User: The target is an AraC effector-binding domain-containing protein from Actinomycetes, possibly just one domain of it, and the binder is a 63-residue minibinder.

Target sequence: MSSEITAETAPTRLVAGLDFSTTMATLPVDMTDAIHSLVEQIAAADITAAGPLMAVYAEAMHPDRPWKCEVCLPITKPFTGHPTLRSHELVGGLVATITHVGSYDGLKATYNQLFDWFSEHGHTYAGAPREIYLNSPDEVAEDQLLTTIEMPVVLARS

Starting binder: MSEGYSPEDFRRMAEIKAVPPKAMAEMQKAAYRYLKGKITSEEFDEEYRRLRKEAEEILKEFQ

The predicted pose of the binder on its target:
């Protein structure tokens, strides 16, 4: 299930991020590796996480070669000099937003709803989508998981 | 600010999400438990290794 799609202003977020390259064939393994590495290194560096885990699909999927993704966690203070993690800002701005309720198996349908909304309204894609995992699978049942998708947008005038 | 996303690229996002992300939910659970101090670094690594192996098996089933 998912919420109604709205255009909203997303905040700029300071994050600790881990960039990785992936393919369709390896994405489940690569995402698992990236989450492990991000979290292990945040803990080892004594960096304070200040919000939910996020994934940023920085490059569009390419059928013939790897594309870049990022996993990240909001943080309270920037840092420098870390060998693998980046301290940087996810720039805010106008996004089309939809919140998915339930297991991640349903995300395909939620992305299709967002795609249909852009198509029906003639809106323009203005950047990379972000997935924000709002609550902890540790604390809620799978059917109560909340995942917000933010897609940067330029609204059509018609 | 990437301008690399087209309607076709967005359709491909739905195809990516057709790959079952069950390992992702379990990996997130382990990550949150570790960050909260509910499990040790060694326990977190054990869960990671198990979940990584499960993700590999899922990919084999999609061929």
């Amino acid at each position: 299930m998912s919420s109604e799609i709205t255009a909203e202003t997303a905040p700029t977020r300071l994050v600790a991020g881990l960039d990785f390259s992936t393919t369709m064939a390896t994405l489940p393994v690569d995402m698992t590796d990236a989450i492990h590495s991000l979290v292990e290194q945040i803990a080892a560096a004594d960096i304070t996480a200040a919000g939910p885990l996020m994934a940023v699909y920085a490059e569009a999927m390419h059928p013939d070669r790897p594309w870049k993704c990022e996993v990240c966690l909001p943080i309270t203070k920037p840092f420098t000099g870390h060998p693998t993690l980046r301290s940087h800002e996810l720039v805010g701005g106008l996004v089309a937003t939809i919140t998915h309720v339930g297991s991640y198996d349903g995300l395909k349908a939620t992305y299709n709803q967002l795609f249909d909304w852009f198509s029906e309204h003639g809106h323009t894609y203005a950047g990379a989508p972000r997935e924000i995992y709002l609550n902890s699978p540790d604390e809620v049942a799978e059917d109560q998981l909340l995942t917000t998708i933010e897609m940067p947008v330029v609204l059509a005038r018609s | 600010m990437s301008e690399g996303y087209s309607p076709e690229d967005f359709r491909r996002m739905a195809e990516i999400k057709a790959v079952p992300p069950k390992a992702m939910a379990e990996m997130q659970k382990a990550a949150y438990r570790y960050l909260k101090g509910k499990i040790t670094s060694e326990e977190f690594d054990e869960e990671y290794r198990r979940l990584r192996k499960e993700a590999e098996e899922i990919l084999k089933e999609f061929q």

Where does the binder sit?

Advisor: It lies across target helices, strands and loops. Its first helix meets an aromatic region around the target's Tyr57, Tyr111 and Phe115. Its second runs past target Tyr104 and Val39, and its third follows the target helix containing Pro28, Asp33 and His36. All structures and binding effects here are model predictions, so experiments could show something different.

User: Taking the starting binder as the reference, rate the substitution Ser2Gly as positive, negative or null for affinity.

Advisor: Null, by prediction. The binder's Ser2, in the N-terminal loop, only grazes target Ala126 and Gly127, and glycine still brushes Gly127. There seems to be little to lose here, and the reference stays.

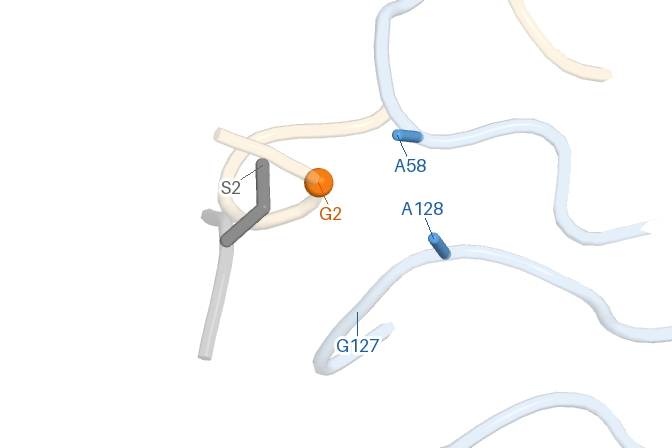
Ser2Gly is shown with target Ala58, Gly127 and Ala128, with the old side chain in gray, the new one in orange and target residues in blue. Throughout, dashed lines are the polar contacts of just the one model drawn; the description keeps to bonds found in a majority of the models.

User: How would Ser2Thr change the binder's engagement with the target?

Advisor: It leaves predicted engagement about the same, so it is not adopted. Threonine makes no lasting contact with the target. Together with the glycine result, this suggests that position 2 contributes little.

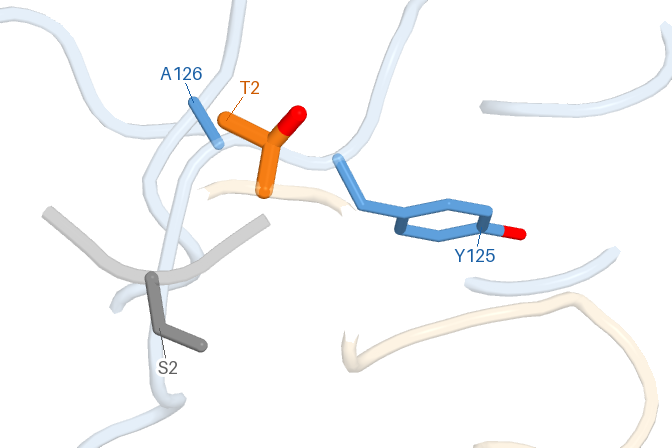
Ser2Thr is shown near target Tyr125 and Ala126, with the old binder laid onto the new pose.

User: Would you expect Ala31Val to destabilise the complex?

Advisor: Yes, the modelled complex is less stable. Both side chains, in the binder's second helix, touch target Val39. With valine, however, binder Tyr32 loses its hydrogen bond to the backbone of target Leu53, and binder Lys36 loses its salt bridge to target Glu139. The branched side chain may nudge the helix out of place. Alanine stays.

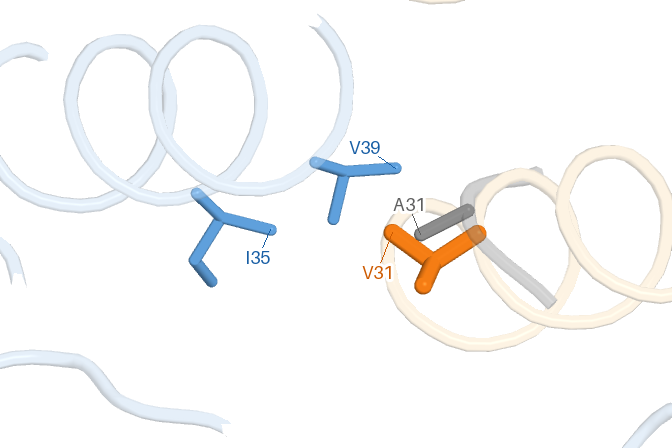
Ala31Val is shown with target Ile35 and Val39.

User: Relative to the reference, would Asp9Glu raise or lower binding?

Advisor: It raises predicted binding, and this candidate becomes the reference. In the binder's first helix, both acids rest against target Ala60, so the contacts offer no clear explanation. Glutamate generally suits a helix better than aspartate, which may help.

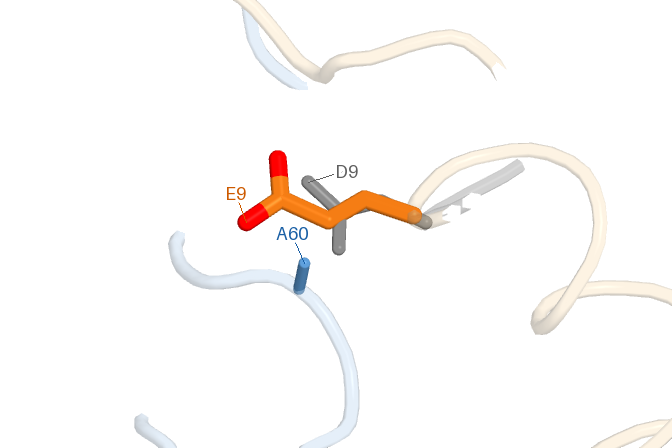
Asp9Glu is shown with target Ala60.

User: With Glu9 in place, is Tyr48Val positive, negative or null for affinity?

Advisor: Negative, according to the prediction. From the binder's third helix, Tyr48 lies against target Thr32, Asp33 and His36 and hydrogen-bonds to Asp33. Valine reaches only His36. The ring's breadth and its hydroxyl both plausibly matter, and tyrosine is retained.

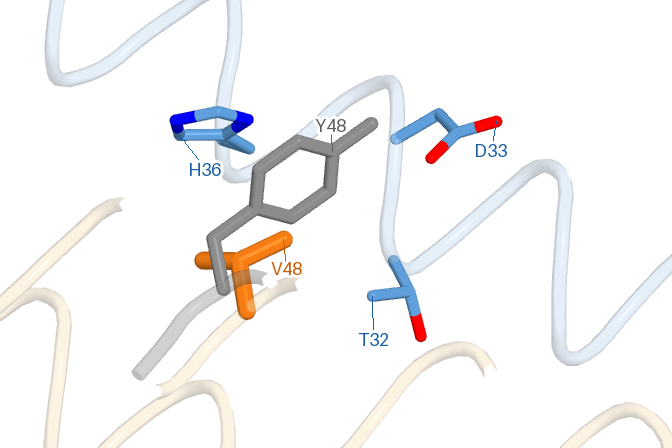
Tyr48Val is shown with target Thr32, Asp33 and His36.

User: What does Pro7Ile do to engagement?

Advisor: It greatly weakens predicted engagement and is dropped. Pro7, at the start of the binder's first helix, touches target Tyr125. Isoleucine keeps that contact and adds target Phe115, but binder Tyr5 loses target Met151 and binder Lys17 loses target Lys108. Proline's rigidity may position this end of the binder, which extra hydrophobic contact would not replace.

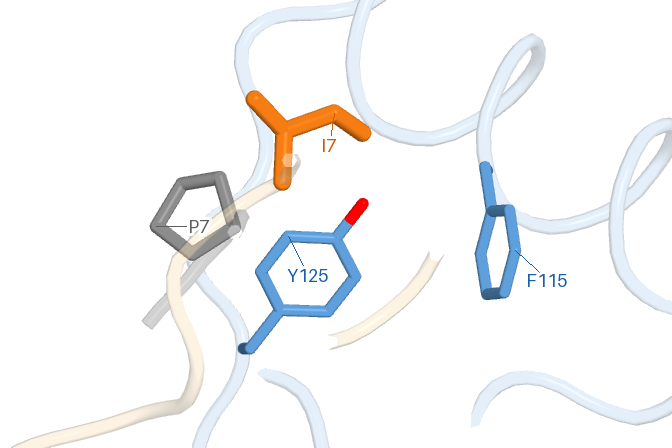
Pro7Ile is shown with target Phe115 and Tyr125.

User: Would you expect Lys17Tyr to destabilise the complex?

Advisor: Yes, predicted stability falls. Lys17, in the binder's first helix, runs alongside target Leu107, Lys108 and Tyr111, hydrogen-bonds to Tyr57 and forms a salt bridge with Glu131. The new tyrosine merely leans on Tyr57. This spot appears to suit a flexible chain with a positive tip, so lysine stays.

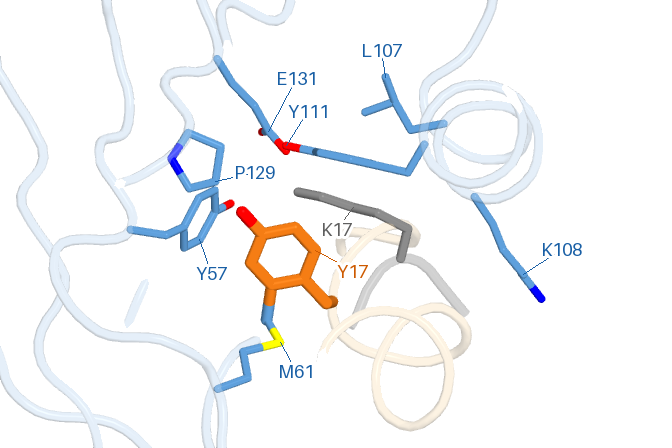
Lys17Tyr is shown with target Tyr57, Met61, Leu107, Lys108, Tyr111, Pro129 and Glu131.

User: Would Tyr5Met raise or lower binding against the reference?

Advisor: Lower it, the model suggests. Tyr5, in the binder's N-terminal loop, nestles among target Glu59, Ala60, Tyr125, Ala128, Pro129 and Met151, and hydrogen-bonds to the backbone of Tyr57 and Glu59. Methionine keeps only the Pro129 contact. Without a ring or hydroxyl it probably cannot anchor the loop as well, and the reference is unchanged.

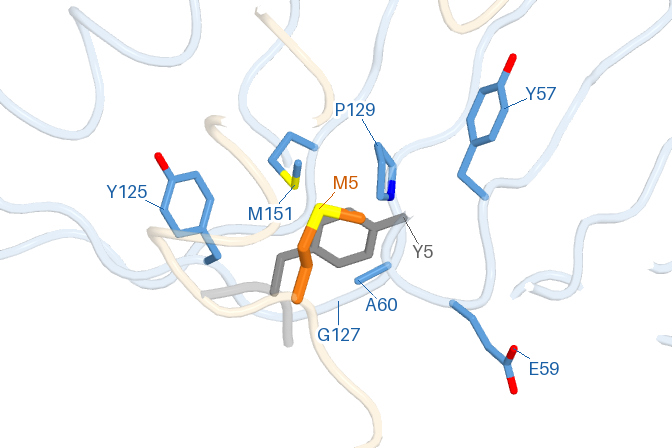
Tyr5Met is shown with target Tyr57, Glu59, Ala60, Tyr125, Gly127, Pro129 and Met151.

User: Rate Leu35Lys for affinity.

Advisor: Strongly negative in the prediction, so it is discarded. Leu35, in the binder's second helix, sits against target Val39, whereas lysine only skims Val39, Gly51 and Leu73. Binder Tyr32 also loses its hydrogen bonds to the backbone of target Leu53 and Tyr133, though it gains one to Glu139. A charge is probably unwelcome on this nonpolar patch.

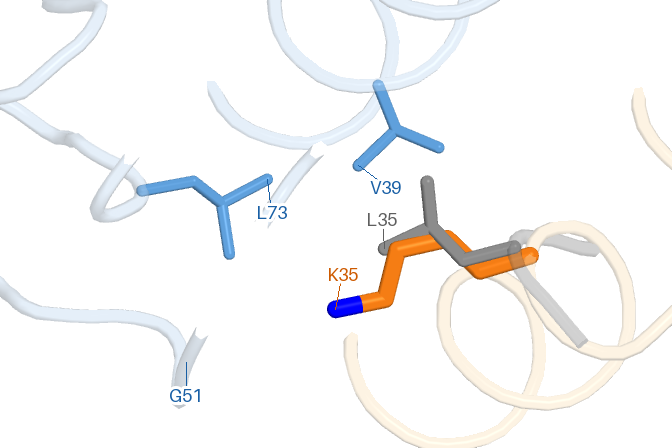
Leu35Lys is shown with target Val39, Gly51 and Leu73.

User: How would Ala25Gln change engagement?

Advisor: It strengthens predicted engagement, and the candidate becomes the new reference. The binder's Ala25, in its second helix, touches only target Tyr104. Glutamine keeps that contact, reaches target Leu145, and hydrogen-bonds to both Glu142 and the backbone of Tyr104. Its longer, amide-tipped side chain seems to use polar partners that alanine cannot.

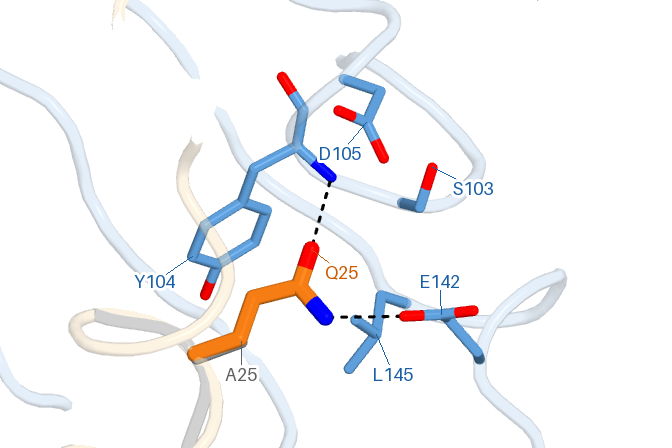
Ala25Gln is shown with target Ser103, Tyr104, Asp105, Glu142 and Leu145.

User: The reference now carries Asp9Glu + Ala25Gln. Would you expect Ile16Ser to destabilise its complex?

Advisor: Yes, it is predicted to. Ile16, in the binder's first helix, fits against target Tyr57, Met61 and Trp67, while serine retains only Met61. A small polar residue likely leaves this hydrophobic cluster poorly filled, so isoleucine remains.

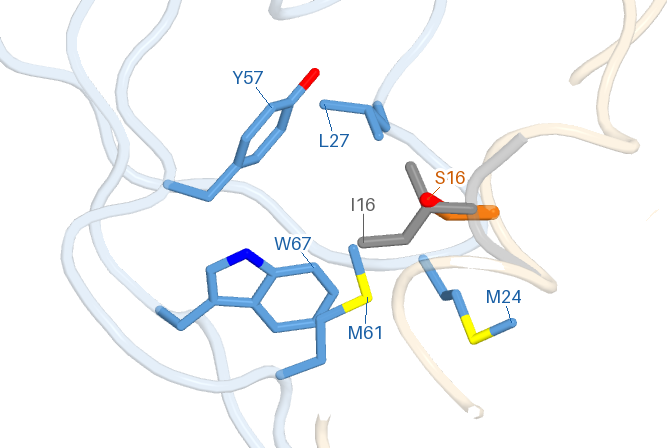
Ile16Ser is shown with target Met24, Leu27, Tyr57, Met61 and Trp67.

User: Relative to the reference, does Arg12Lys raise or lower binding?

Advisor: It lowers computed binding and is not kept. Arg12, also in the binder's first helix, touches target Met61 and hydrogen-bonds to its backbone. Lysine preserves the charge and the contact but loses the bond, which suggests that arginine's reach and guanidinium group matter.

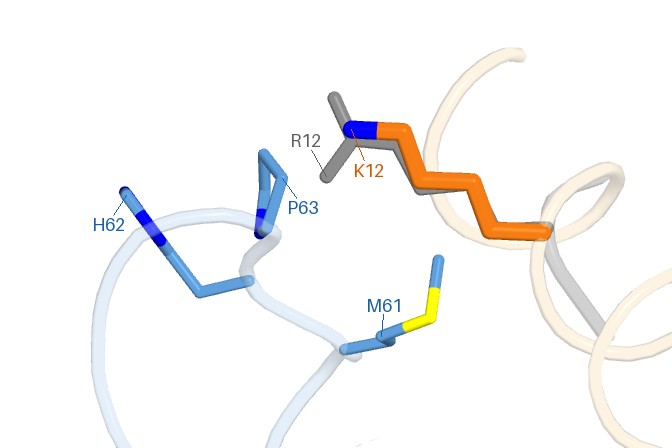
Arg12Lys is shown with target Met61, His62 and Pro63.

User: Is Met13Ile positive, negative or null for affinity?

Advisor: Negative, as modelled. The binder's Met13 extends from the first helix to target Tyr57 and Tyr111. Isoleucine keeps Tyr111 but trades Tyr57 for Pro129, and binder Ile16 loses Tyr57 too. An unbranched, flexible chain may fit these rings better, so methionine stays.

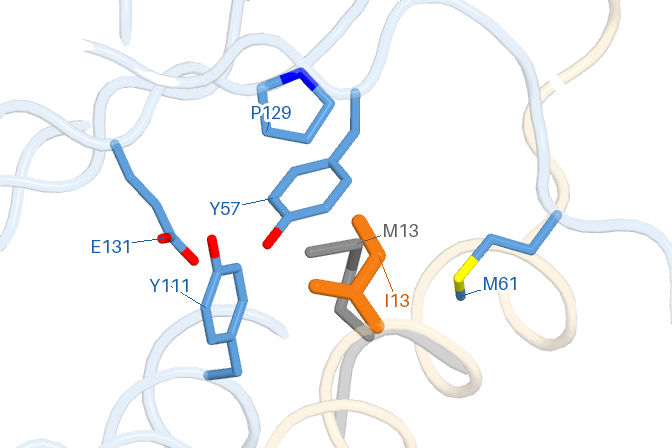
Met13Ile is shown with target Tyr57, Met61, Tyr111, Pro129 and Glu131.

User: How would Phe44Lys affect engagement?

Advisor: It weakens engagement in the model. Phe44, in the binder's third helix, covers target His36 and Val39. Lysine still touches His36, adds a hydrogen bond to it and forms a salt bridge with target Glu40, but loses Val39. These polar gains apparently do not repay the loss of the ring, and the reference stands.

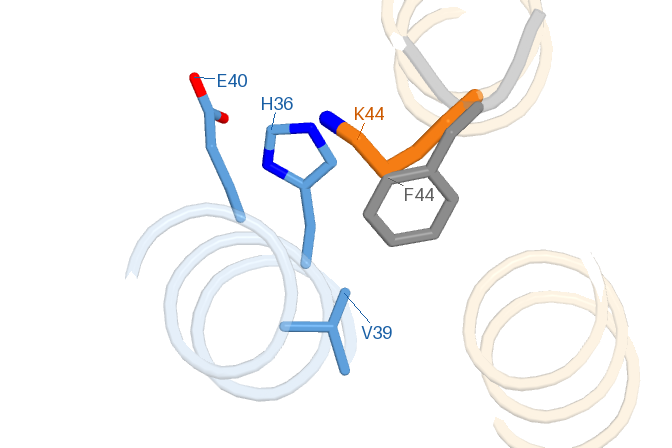
Phe44Lys is shown with target His36, Val39 and Glu40.

User: Would you expect Ser6Asp to destabilise the complex?

Advisor: Yes, and the predicted loss is large, so serine stays. Just before the binder's first helix, Ser6 only brushes target Tyr125, and aspartate only brushes Ala60, which explains little. However, binder Tyr5 loses its contact and hydrogen bond with target Glu59, and binder Glu9 loses Ala60. The added negative charge may unsettle this loop.

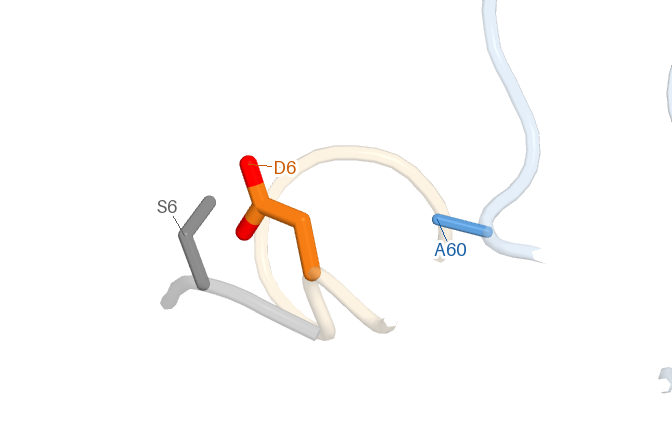
Ser6Asp is shown near target Ala60, with the old binder laid onto the new pose.

User: Would Ala55Lys raise or lower binding relative to the reference?

Advisor: It lowers predicted binding sharply and is set aside. Ala55, in the binder's third helix, tucks against target Pro28 and Val29. Lysine keeps only Pro28, which binder Ile58 no longer touches. A long, charged side chain probably fits badly where these nonpolar surfaces meet closely.

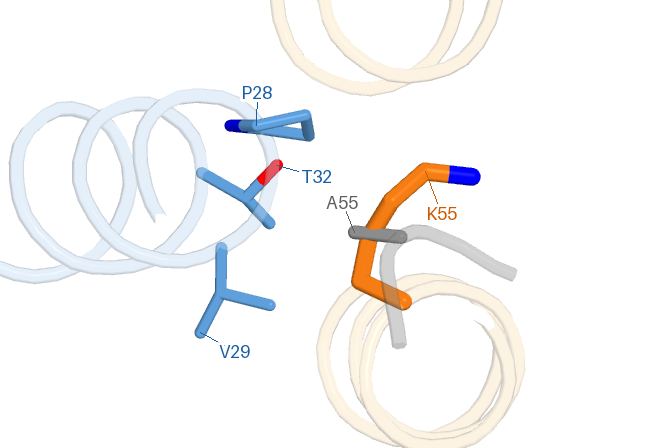
Ala55Lys is shown with target Pro28, Val29 and Thr32.

User: Rate Arg11Met for affinity.

Advisor: Strongly negative, by prediction. Both residues touch target Phe115 from the binder's first helix, but with methionine the binder shifts on the target, and its Tyr5 loses the hydrogen bonds to the backbone of target Tyr57 and Glu59. Arginine may help set the helix's position, though the local contact does not show how. It is retained.

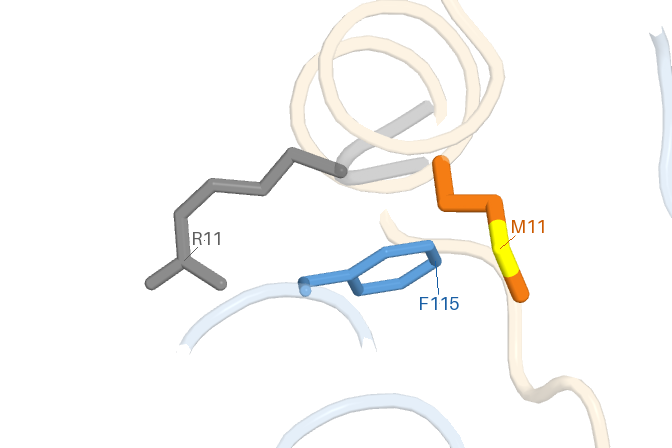
Arg11Met is shown with target Phe115, with the old binder laid onto the new pose.

User: How would Lys17Leu change engagement?

Advisor: It weakens predicted engagement greatly, so the reference holds. Leucine touches target Tyr57, Met61 and Tyr111, but gives up lysine's contacts with Leu107 and Lys108, its hydrogen bond to Tyr57 and its salt bridge with Glu131. Tyrosine loses those interactions too, so nonpolar bulk seems a poor substitute for the long chain and charged tip.

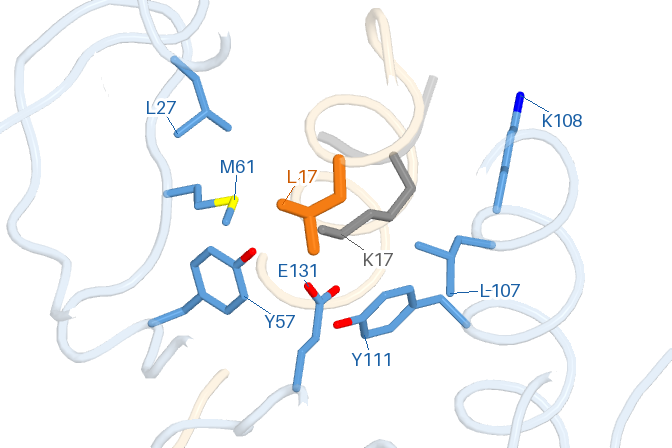
Lys17Leu is shown with target Leu27, Tyr57, Met61, Leu107, Lys108, Tyr111 and Glu131.

User: Which design comes out best overall?

Advisor: The one carrying Asp9Glu + Ala25Gln. It is predicted to bind far better than the starting binder, and its interface is modelled with confidence.

Final binder: MSEGYSPEEFRRMAEIKAVPPKAMQEMQKAAYRYLKGKITSEEFDEEYRRLRKEAEEILKEFQ

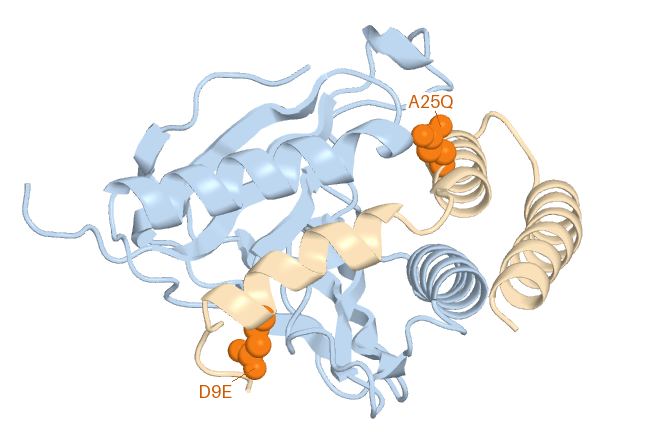
The whole final complex is shown with the target in pale blue, the binder in pale orange and the side chains that differ from the start as orange spheres.

User: What does this target want from a binder?

Advisor: The predictions favor aromatic residues at binder positions 5, 44 and 48, with the two tyrosines also supplying hydrogen bonds. They favor hydrophobic Met13 and Ile16 against the target's aromatic rings, Leu35 against target Val39, and small alanines at 31 and 55.

The preferred polar residues have specific target partners: Lys17 reaches Glu131 and Tyr57, Arg12 the backbone of Met61, and Gln25 both Glu142 and the backbone of Tyr104. Binder Ser6, Pro7, Glu9 and Arg11 are also favored, for less certain reasons, while position 2 tolerates both replacements tried.

The predictions argue against putting lysine on the nonpolar patches, shrinking the large anchoring residues, removing the positive charge at binder position 11 or 17, and disturbing the loop that holds binder Tyr5.